The target was a nuclear transport factor 2 family protein from Actinomycetes, and the binder was a nanobody. All structures and outcomes here came from computational prediction, with nothing measured in an assay.

Target sequence: MSDNVVSRFFELGAKEDLDGAWECFADDGVWILPEGDGPGTTLNKQEIREHIEKMNELSHQITAQGLEGVFEKPVFLTGGEQAVVEWSLRKIGGDVIERGIDLFTLRDGKILVKDVFRKA

Starting nanobody: QVQLVESGGGLVQAGGSLRLSCAASGIIFSTYNMAWYRQDPGKQRALVARIDTDGDTLYDDSVKGRFTISRDNAKNTVHLQMNSLKPEDTAVYYCNALRLRGMETYWGQGTQVTVSS

Predicted starting complex, target first:
């Protein structure tokens, strides 16, 4: 298992260890969606667990329909308290359909903020 | 509110045909991939066929050459023509809408298809 919490979060999700992925978030951690008014919808720790379940179910639909999500290795900013993960959604063996970034803010080895941005 | 309503299921003899229909409301239909999934008791839903926003199709290997998915964007409908039916095609069939932008997905309530020997 990777030493940094960002890589560990994605590794646990890929293994369908949803409770493990959820515990990567601090108790006061938030996940900010790219959808919603203005700054995007913000999910608290309880809401994140349900969202992880929904994302896991969505990943199965994406795979079944011949698509894949690709998440790049995290790039840590100076000080190590923030990381960026580039991602894309594409046809397997084909074109990129969507792309974006996740900006992580970390505290004490936990995810404090997962802020999701989708390219317009 | 979004609704997907399936119809056309029922009981049919092996070798027969059925045409499933799904009517969508509450979405901008042309922006969604439309699909048919099946569910066997105790299992997760599995893709049967998908037609994307460009009209490109994808089929499960077990139904290729027998099933045809189509969409009518003017009528907000997706169809599954099921020919040469086999007992192993017996399942509940679900209509699915998926839009990758916004990660929106919706399901119908399902329609039973039963193929007798």
């Amino acid at each position: 298992m990777s030493d940094n919490v960002v890589s560990r979060f994605f590794e646990l999700g890929a293994k369908e260890d949803l409770d493990g992925a959820w515990e990567c978030f601090a108790d006061d951690g938030v996940w900010i969606l790219p959808e919603g008014d203005g700054p995007g919808t913000t999910l608290n720790k309880q809401e994140i667990r349900e969202h992880i379940e929904k994302m896991n179910e969505l990943s199965h639909q994406i795979t079944a329909q011949g698509l894949e999500g690709v998440f790049e290795k995290p790039v840590f900013l100076t000080g190590g308290e923030q990381a960026v993960v580039e991602w894309s959604l594409r046809k397997i063996g084909g074109d990129v359909i969507e792309r974006g970034i996740d900006l992580f803010t970390l505290r004490d080895g936990k995810i404090l903020v997962k802020d999701v941005f989708r390219k317009a | 509110q979004v609704q997907l309503v399936e119809s056309g299921g029922g009981l049919v003899q092996a070798g027969g045909s059925l045409r499933l229909s799904c009517a969508a409301s509450g979405i901008i239909f042309s922006t969604y991939n439309m699909a048919w999934y099946r569910q066997d008791p105790g299992k997760q839903r599995a893709l049967v066929a998908r037609i994307d926003t460009d009209g490109d199709t994808l089929y499960d290997d077990s139904v290729k050459g027998r099933f045809t998915i189509s969409r009518d964007n003017a009528k907000n409908t997706v169809h599954l023509q099921m020919n040469s039916l086999k007992p192993e095609d017996t399942a509940v069939y679900y209509c699915n809408a998926l839009r990758l932008r916004g990660m929106e997905t919706y399901w119908g309530q399902g329609t039973q298809v039963t193929v007798s020997s």

Residues are numbered sequentially along each chain, not by an antibody scheme, and edits always refer to the binder.

In the starting model, the nanobody sat against a helical stretch of the target and the neighbouring strands. The target's Gln65 hydrogen-bonded to the binder's Asn33, Tyr37, Arg50 and Asn96, and its Gln61 to Asn96 and Thr105. In CDR2, Asp52 and Asp56 formed salt bridges with the target's Lys91. In CDR3, Leu100 and Met103 met hydrophobic side chains, while Arg101 paired with the target's Glu98.

## Step 1: Gly102Val/Met103Gln

In CDR3, Gly102 had grazed the target's Glu35, Glu98 and Arg118, and Met103 had rested on its Met55 and Leu58. The edits were expected to weaken the complex greatly and were dropped. No reliable pose emerged. A branched residue may have strained the loop, or a polar amide may have suited the hydrophobic patch poorly.

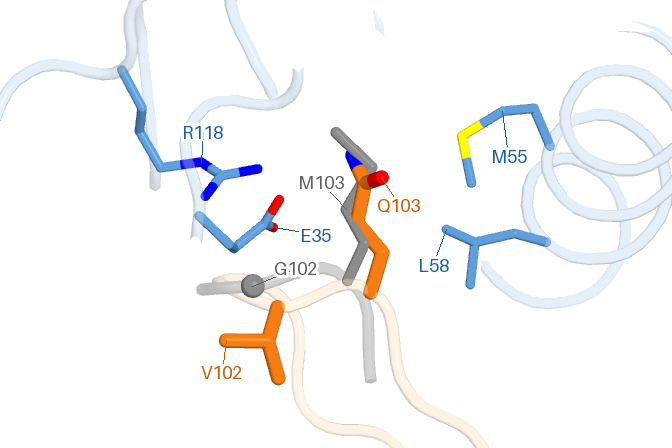
Gly102Val/Met103Gln near the target's Glu35, Met55, Leu58 and Arg118, with old side chains gray, new ones orange and target residues blue. The close-ups each come from a single predicted structure, whose polar contacts are dashed; the text goes by what most predictions agree on, which may be fewer bonds.

## Step 2: Leu98Pro/Arg101His

Leu98 had brushed the target's helix, while Arg101 had bridged to the target's Glu98 and lain against its Arg118. This variant was predicted to bind far worse and was discarded. It could not be placed with confidence. Proline restricts the backbone, and histidine lacks arginine's reach and dependable charge, so either could have been responsible.

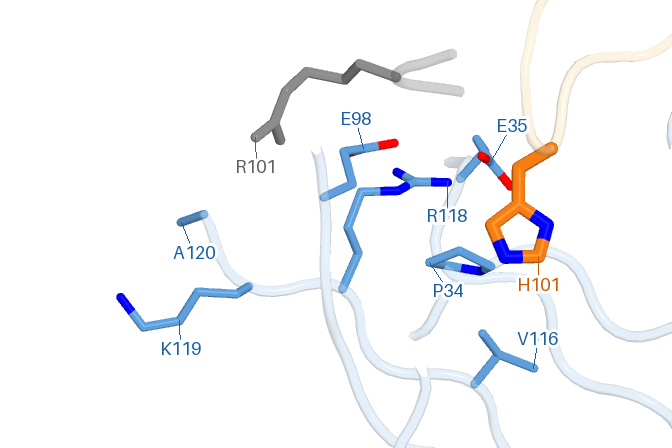
Arg101His, laid onto the earlier pose, near the target's Glu35, Glu98, Arg118 and Lys119.

## Step 3: Asp54Glu/Gly102Glu

Asp54, in CDR2, had lightly touched the target's Lys91, and Gly102 lay near its Glu35 and Arg118. Predicted binding improved, and the variant became the working design. Glu54 held no steady contact and Glu102 only grazed the target's Glu35, but Arg101 gained a backbone hydrogen bond to the target's Arg118. The benefit may have been indirect, through a better-seated loop.

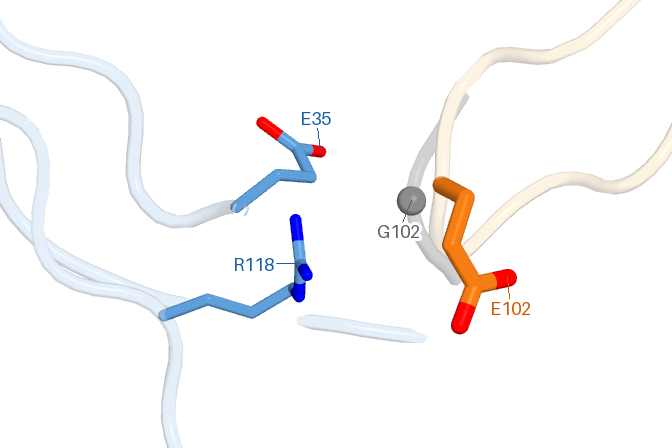
Gly102Glu beside the target's Glu35 and Arg118.

## Step 4: Met103Leu/Thr105Ala

Met103 had lain on the target's Met55 and Leu58, and Thr105 on its Leu58 and Gln61, with a hydrogen bond to the latter. The pair was expected to strengthen the complex and was kept. Leu103 still met the target's Met55, while Ala105 scarcely reached the helix. Fewer contacts did not explain the gain, though smaller side chains may have let CDR3 settle better.

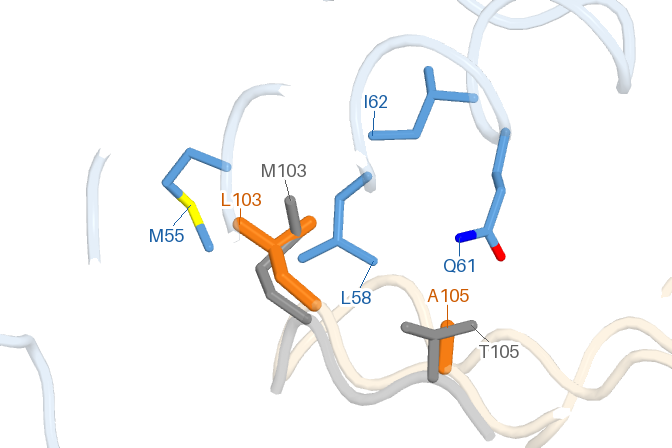
Met103Leu/Thr105Ala against the target's Met55, Leu58, Gln61 and Ile62.

## Step 5: Ala35Gly/Leu98Phe

Ala35, in CDR1, had just reached the target's Gln65, and Leu98 had skimmed its Leu58, Gln61, Ile62 and Gln65. The modelled interface bound much worse, and the edits were set aside. No dependable pose remained. The ring may have crowded the helix, or glycine may have loosened the nanobody's strand.

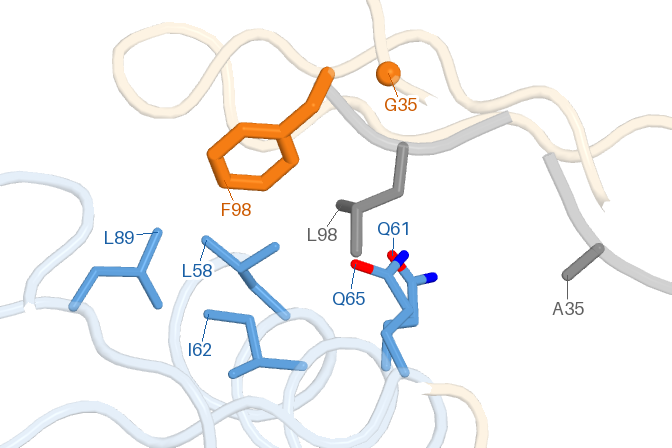
Ala35Gly/Leu98Phe near the target's Leu58, Gln61, Ile62 and Gln65.

## Step 6: Ala35Tyr

The same alanine, at the edge of the target's Gln65, was changed alone. Predicted binding fell sharply, so alanine stayed. The complex had no convincing arrangement, probably because tyrosine did not fit among the residues gathered around that glutamine.

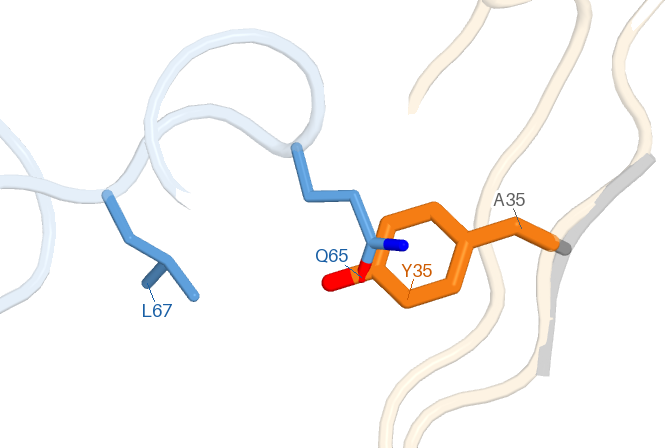
Ala35Tyr, laid onto the earlier pose, beside the target's Gln65 and Leu67.

## Step 7: Asn33Ala/Leu100Phe

Asn33 by now only brushed the target's Gln65 and Leu67, while Leu100 nestled against its Leu67, Leu89 and Ile97. The edits were expected to weaken the complex severely and were dropped. Phe100 reached the target's Ile62, Gly69, Phe71, Trp87 and Leu89, but the pose shifted and Arg101 lost its salt bridge. The ring may have found room only by displacing the nanobody, although Asn33Ala could have contributed.

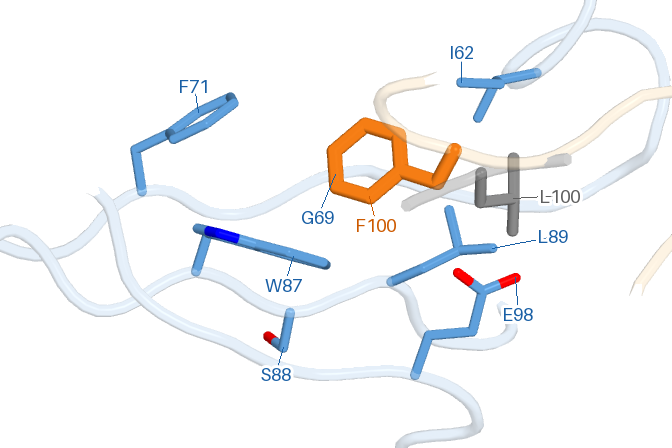
Leu100Phe, with the old binder laid onto the new pose, among the target's Ile62, Phe71, Trp87 and Leu89.

## Step 8: Asn33Gly/Asp52Thr

Asn33 had sat lightly against the target's Gln65 and Leu67, and Asp52 had paired with its Lys91. This variant was predicted to bind far worse and was not kept. Its pose was uncertain. Removing the charge facing the lysine was a plausible cause, as was added flexibility in CDR1.

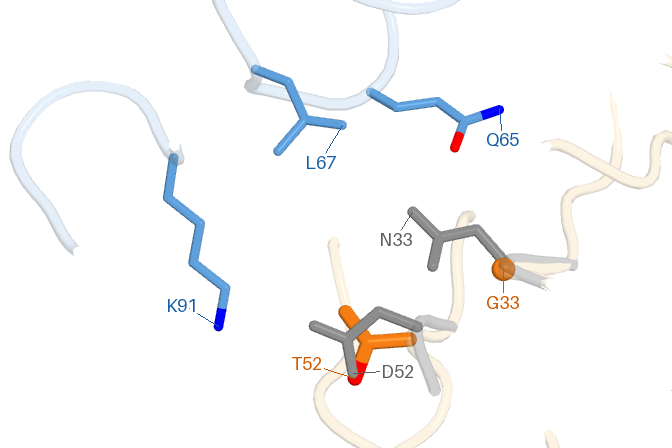
Asn33Gly/Asp52Thr, laid onto the earlier pose, near the target's Gln65, Leu67 and Lys91.

## Step 9: Asp56Gln/Leu103Phe

Asp56 had formed another salt bridge to the target's Lys91, and Leu103 had rested on its Met55. Predicted binding declined, leaving the working design unchanged. Gln56 made no lasting contact, while Phe103 covered the target's Met55 and Leu58. The lost charge pair may have outweighed the extra packing.

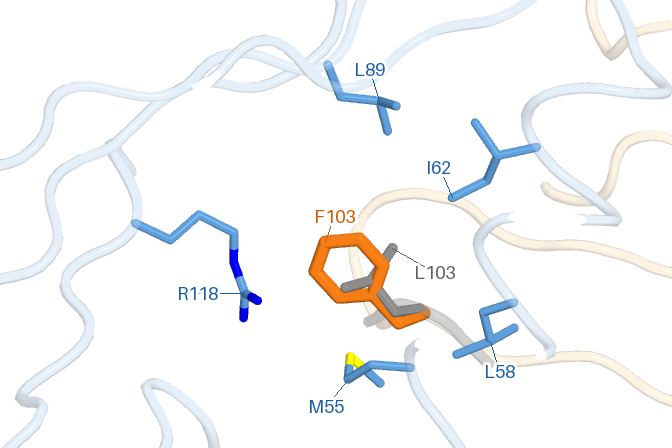
Leu103Phe near the target's Met55, Leu58 and Ile62.

## Step 10: Arg99Ser

Arg99, in CDR3, had made no steady contact with the target. The edit was expected to strengthen the complex and joined the working design. Ser99 made none either, but Leu98 and Leu100 now packed against the target's Ile62, and Glu104 formed a salt bridge with its Lys54. Removing a long, positive side chain apparently helped the neighbours settle.

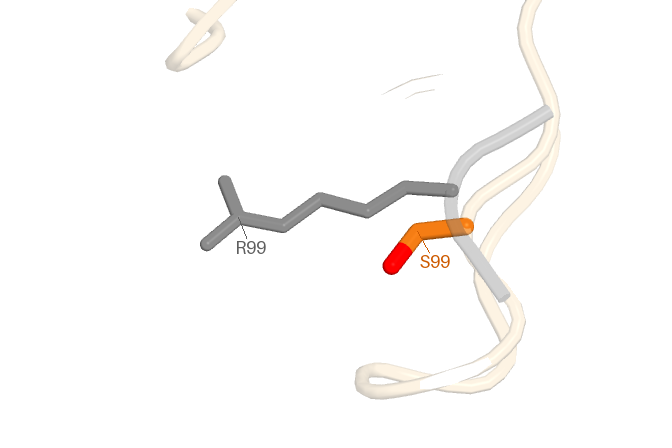
Arg99Ser, with no target residue close enough to draw.

## Step 11: Ala105Pro

Ala105 had only skimmed the target's Leu58 and Gln61. With proline, the modelled interface bound far worse, so alanine was retained. Pro105 pressed on both residues, but Leu98 and Leu100 lost the target's Ile62. Extra bulk or rigidity here probably held the loop off that hydrophobic surface.

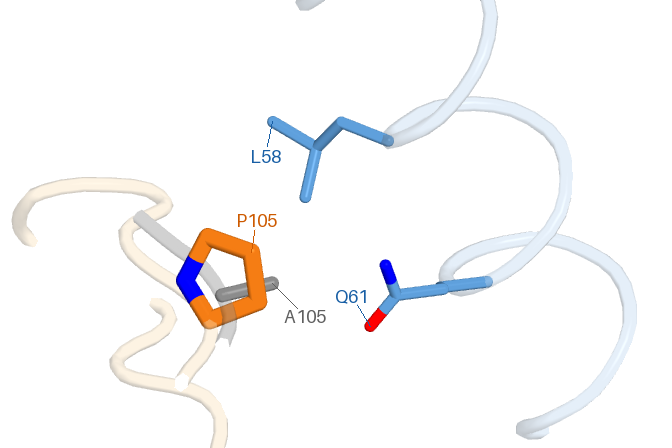
Ala105Pro against the target's Leu58 and Gln61.

## Step 12: Arg101Met

Arg101 had packed against the target's Glu98 and Arg118, with a salt bridge to the first and a backbone hydrogen bond to the second. Predicted binding weakened, and arginine stayed. Met101 kept only the backbone bond. The salt bridge and packing seemed worth more than relief from having two positive charges close together.

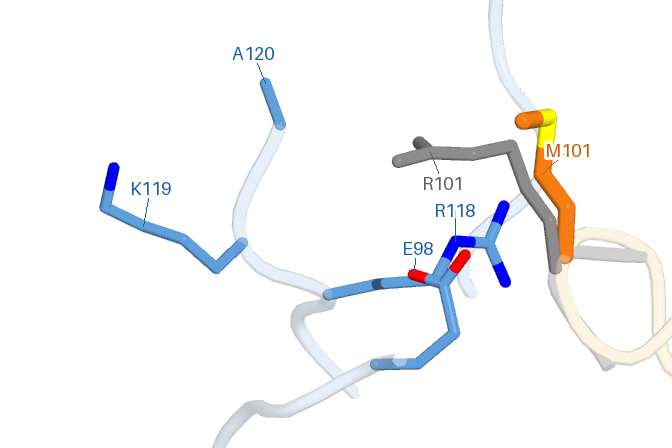
Arg101Met near the target's Glu98, Arg118 and Lys119.

## Step 13: Arg50Thr/Ala105Leu

Arg50, in CDR2, had lain on the target's Gln65 and hydrogen-bonded to its backbone, and Ala105 had grazed the helix. The edits were expected to weaken the complex and were dropped. Thr50 still bonded to that glutamine, and Leu105 covered the target's Glu57, Leu58 and Gln61. Tyr37 and Trp107 gained hydrogen bonds, but Asn96 lost its bond to the target's Gln61, suggesting a less favorable seating on the helix.

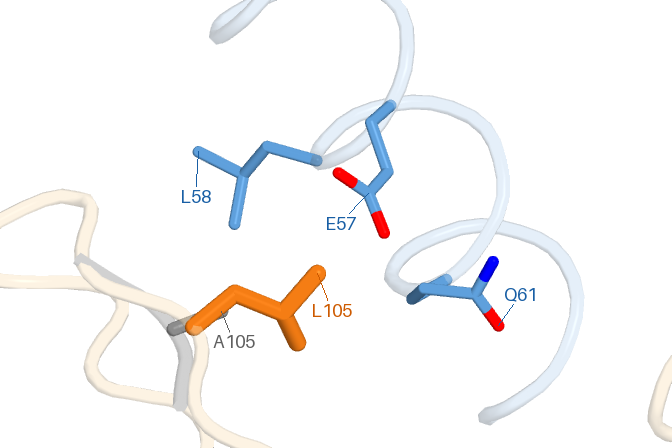
Ala105Leu against the target's Glu57, Leu58 and Gln61.

## Step 14: Ser30Arg/Thr31Asp

Neither CDR1 residue had kept steady contact with the target. The variant was predicted to bind about the same and was not adopted. Arg30 and Asp31 also stayed clear, which probably explained why the new charges mattered little.

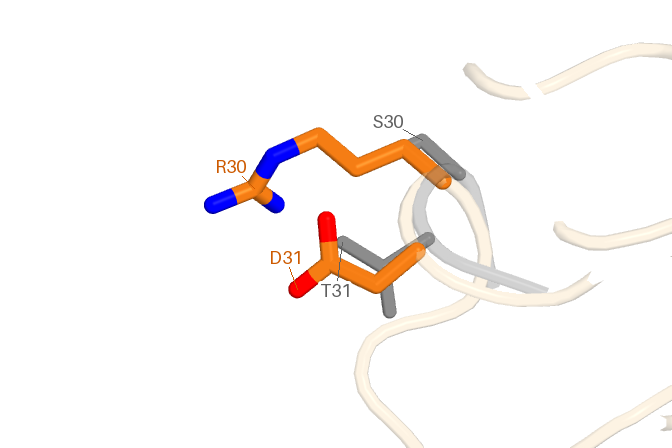
Ser30Arg/Thr31Asp, with no target residue close enough to draw.

## Step 15: Glu102Gly/Ala105Thr

These edits restored two starting residues, where Glu102 had brushed the target's Glu35 and Arg118, and Ala105 its Leu58 and Gln61. Predicted binding dropped steeply, and both were rejected. Thr105 regained its hydrogen bond to the target's Gln61, but the contacts with its Ile62 and Lys54 disappeared. The resemblance to Ala105Pro pointed to bulk at 105, though a more flexible Gly102 may have shared the cost.

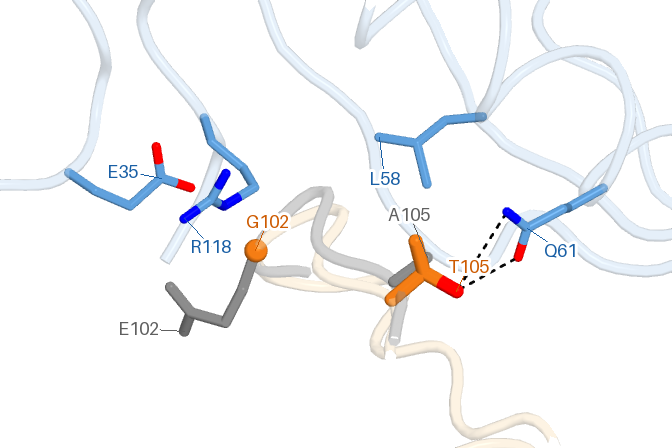
Glu102Gly/Ala105Thr near the target's Glu35, Leu58, Gln61 and Arg118.

## Step 16: Leu100Pro

Leu100 had occupied the patch formed by the target's Ile62, Leu67, Leu89 and Ile97. The edit was expected to weaken the complex and was not carried forward. Pro100 reached only Leu67 and Leu89 of those four. A new salt bridge from Glu102 to the target's Arg118 apparently could not make up for the poorer filling.

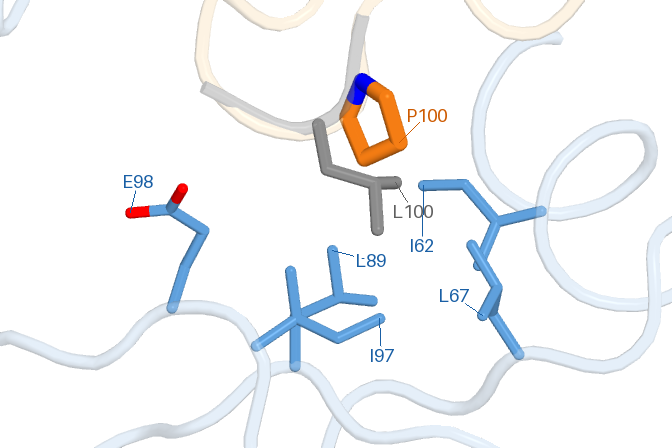
Leu100Pro among the target's Ile62, Leu67, Leu89 and Ile97.

## Step 17: Leu100Val/Arg101Tyr

Leu100 had spanned that same patch, and Arg101 had paired with the target's Glu98. The modelled interface bound worse, and the working design stood. Val100 touched only the target's Leu89. Tyr101 lay on its Ile97 and Glu98 and kept the backbone bond, but formed no salt bridge. Lost reach and lost charge probably both counted.

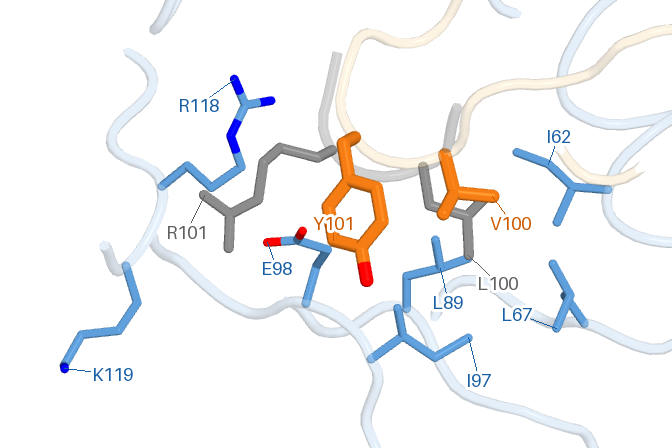
Leu100Val/Arg101Tyr near the target's Leu89, Ile97, Glu98 and Arg118.

## The final design

The best design came from step 10 and carried Asp54Glu/Arg99Ser/Gly102Glu/Met103Leu/Thr105Ala. It was predicted to bind far better than the start, with a confidently modelled interface in which Glu54 also paired with the target's Lys91.

Final sequence: QVQLVESGGGLVQAGGSLRLSCAASGIIFSTYNMAWYRQDPGKQRALVARIDTEGDTLYDDSVKGRFTISRDNAKNTVHLQMNSLKPEDTAVYYCNALSLRELEAYWGQGTQVTVSS

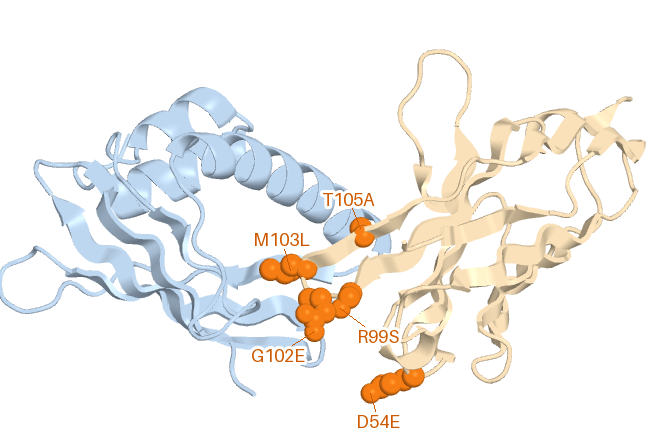
The final complex, with the target pale blue, the binder pale orange and side chains that differ from the start as orange spheres.

## What this target wants

The predictions favored leucine at binder position 100, spanning the target's Ile62, Leu67, Leu89 and Ile97, with Leu98 and Leu103 covering the adjoining helix. They favored arginine at 101, facing the target's Glu98, and acids at 52, 54 and 56 around its Lys91, with Glu104 reaching its Lys54. The binder's Tyr37, Arg50 and Asn96 supplied hydrogen bonds to the target's Gln65, and Asn96 also to its Gln61.

The best models had small residues at binder positions 35, 99 and 105, and glutamate at 102. Changes to avoid were bulk at 35 or 105, shorter or aromatic replacements for Leu100, and loss of charge at 52, 56 or 101, although several of these were seen only in paired edits. Extra contacts at one position were often a poor trade when they disturbed the seating of the rest of CDR3.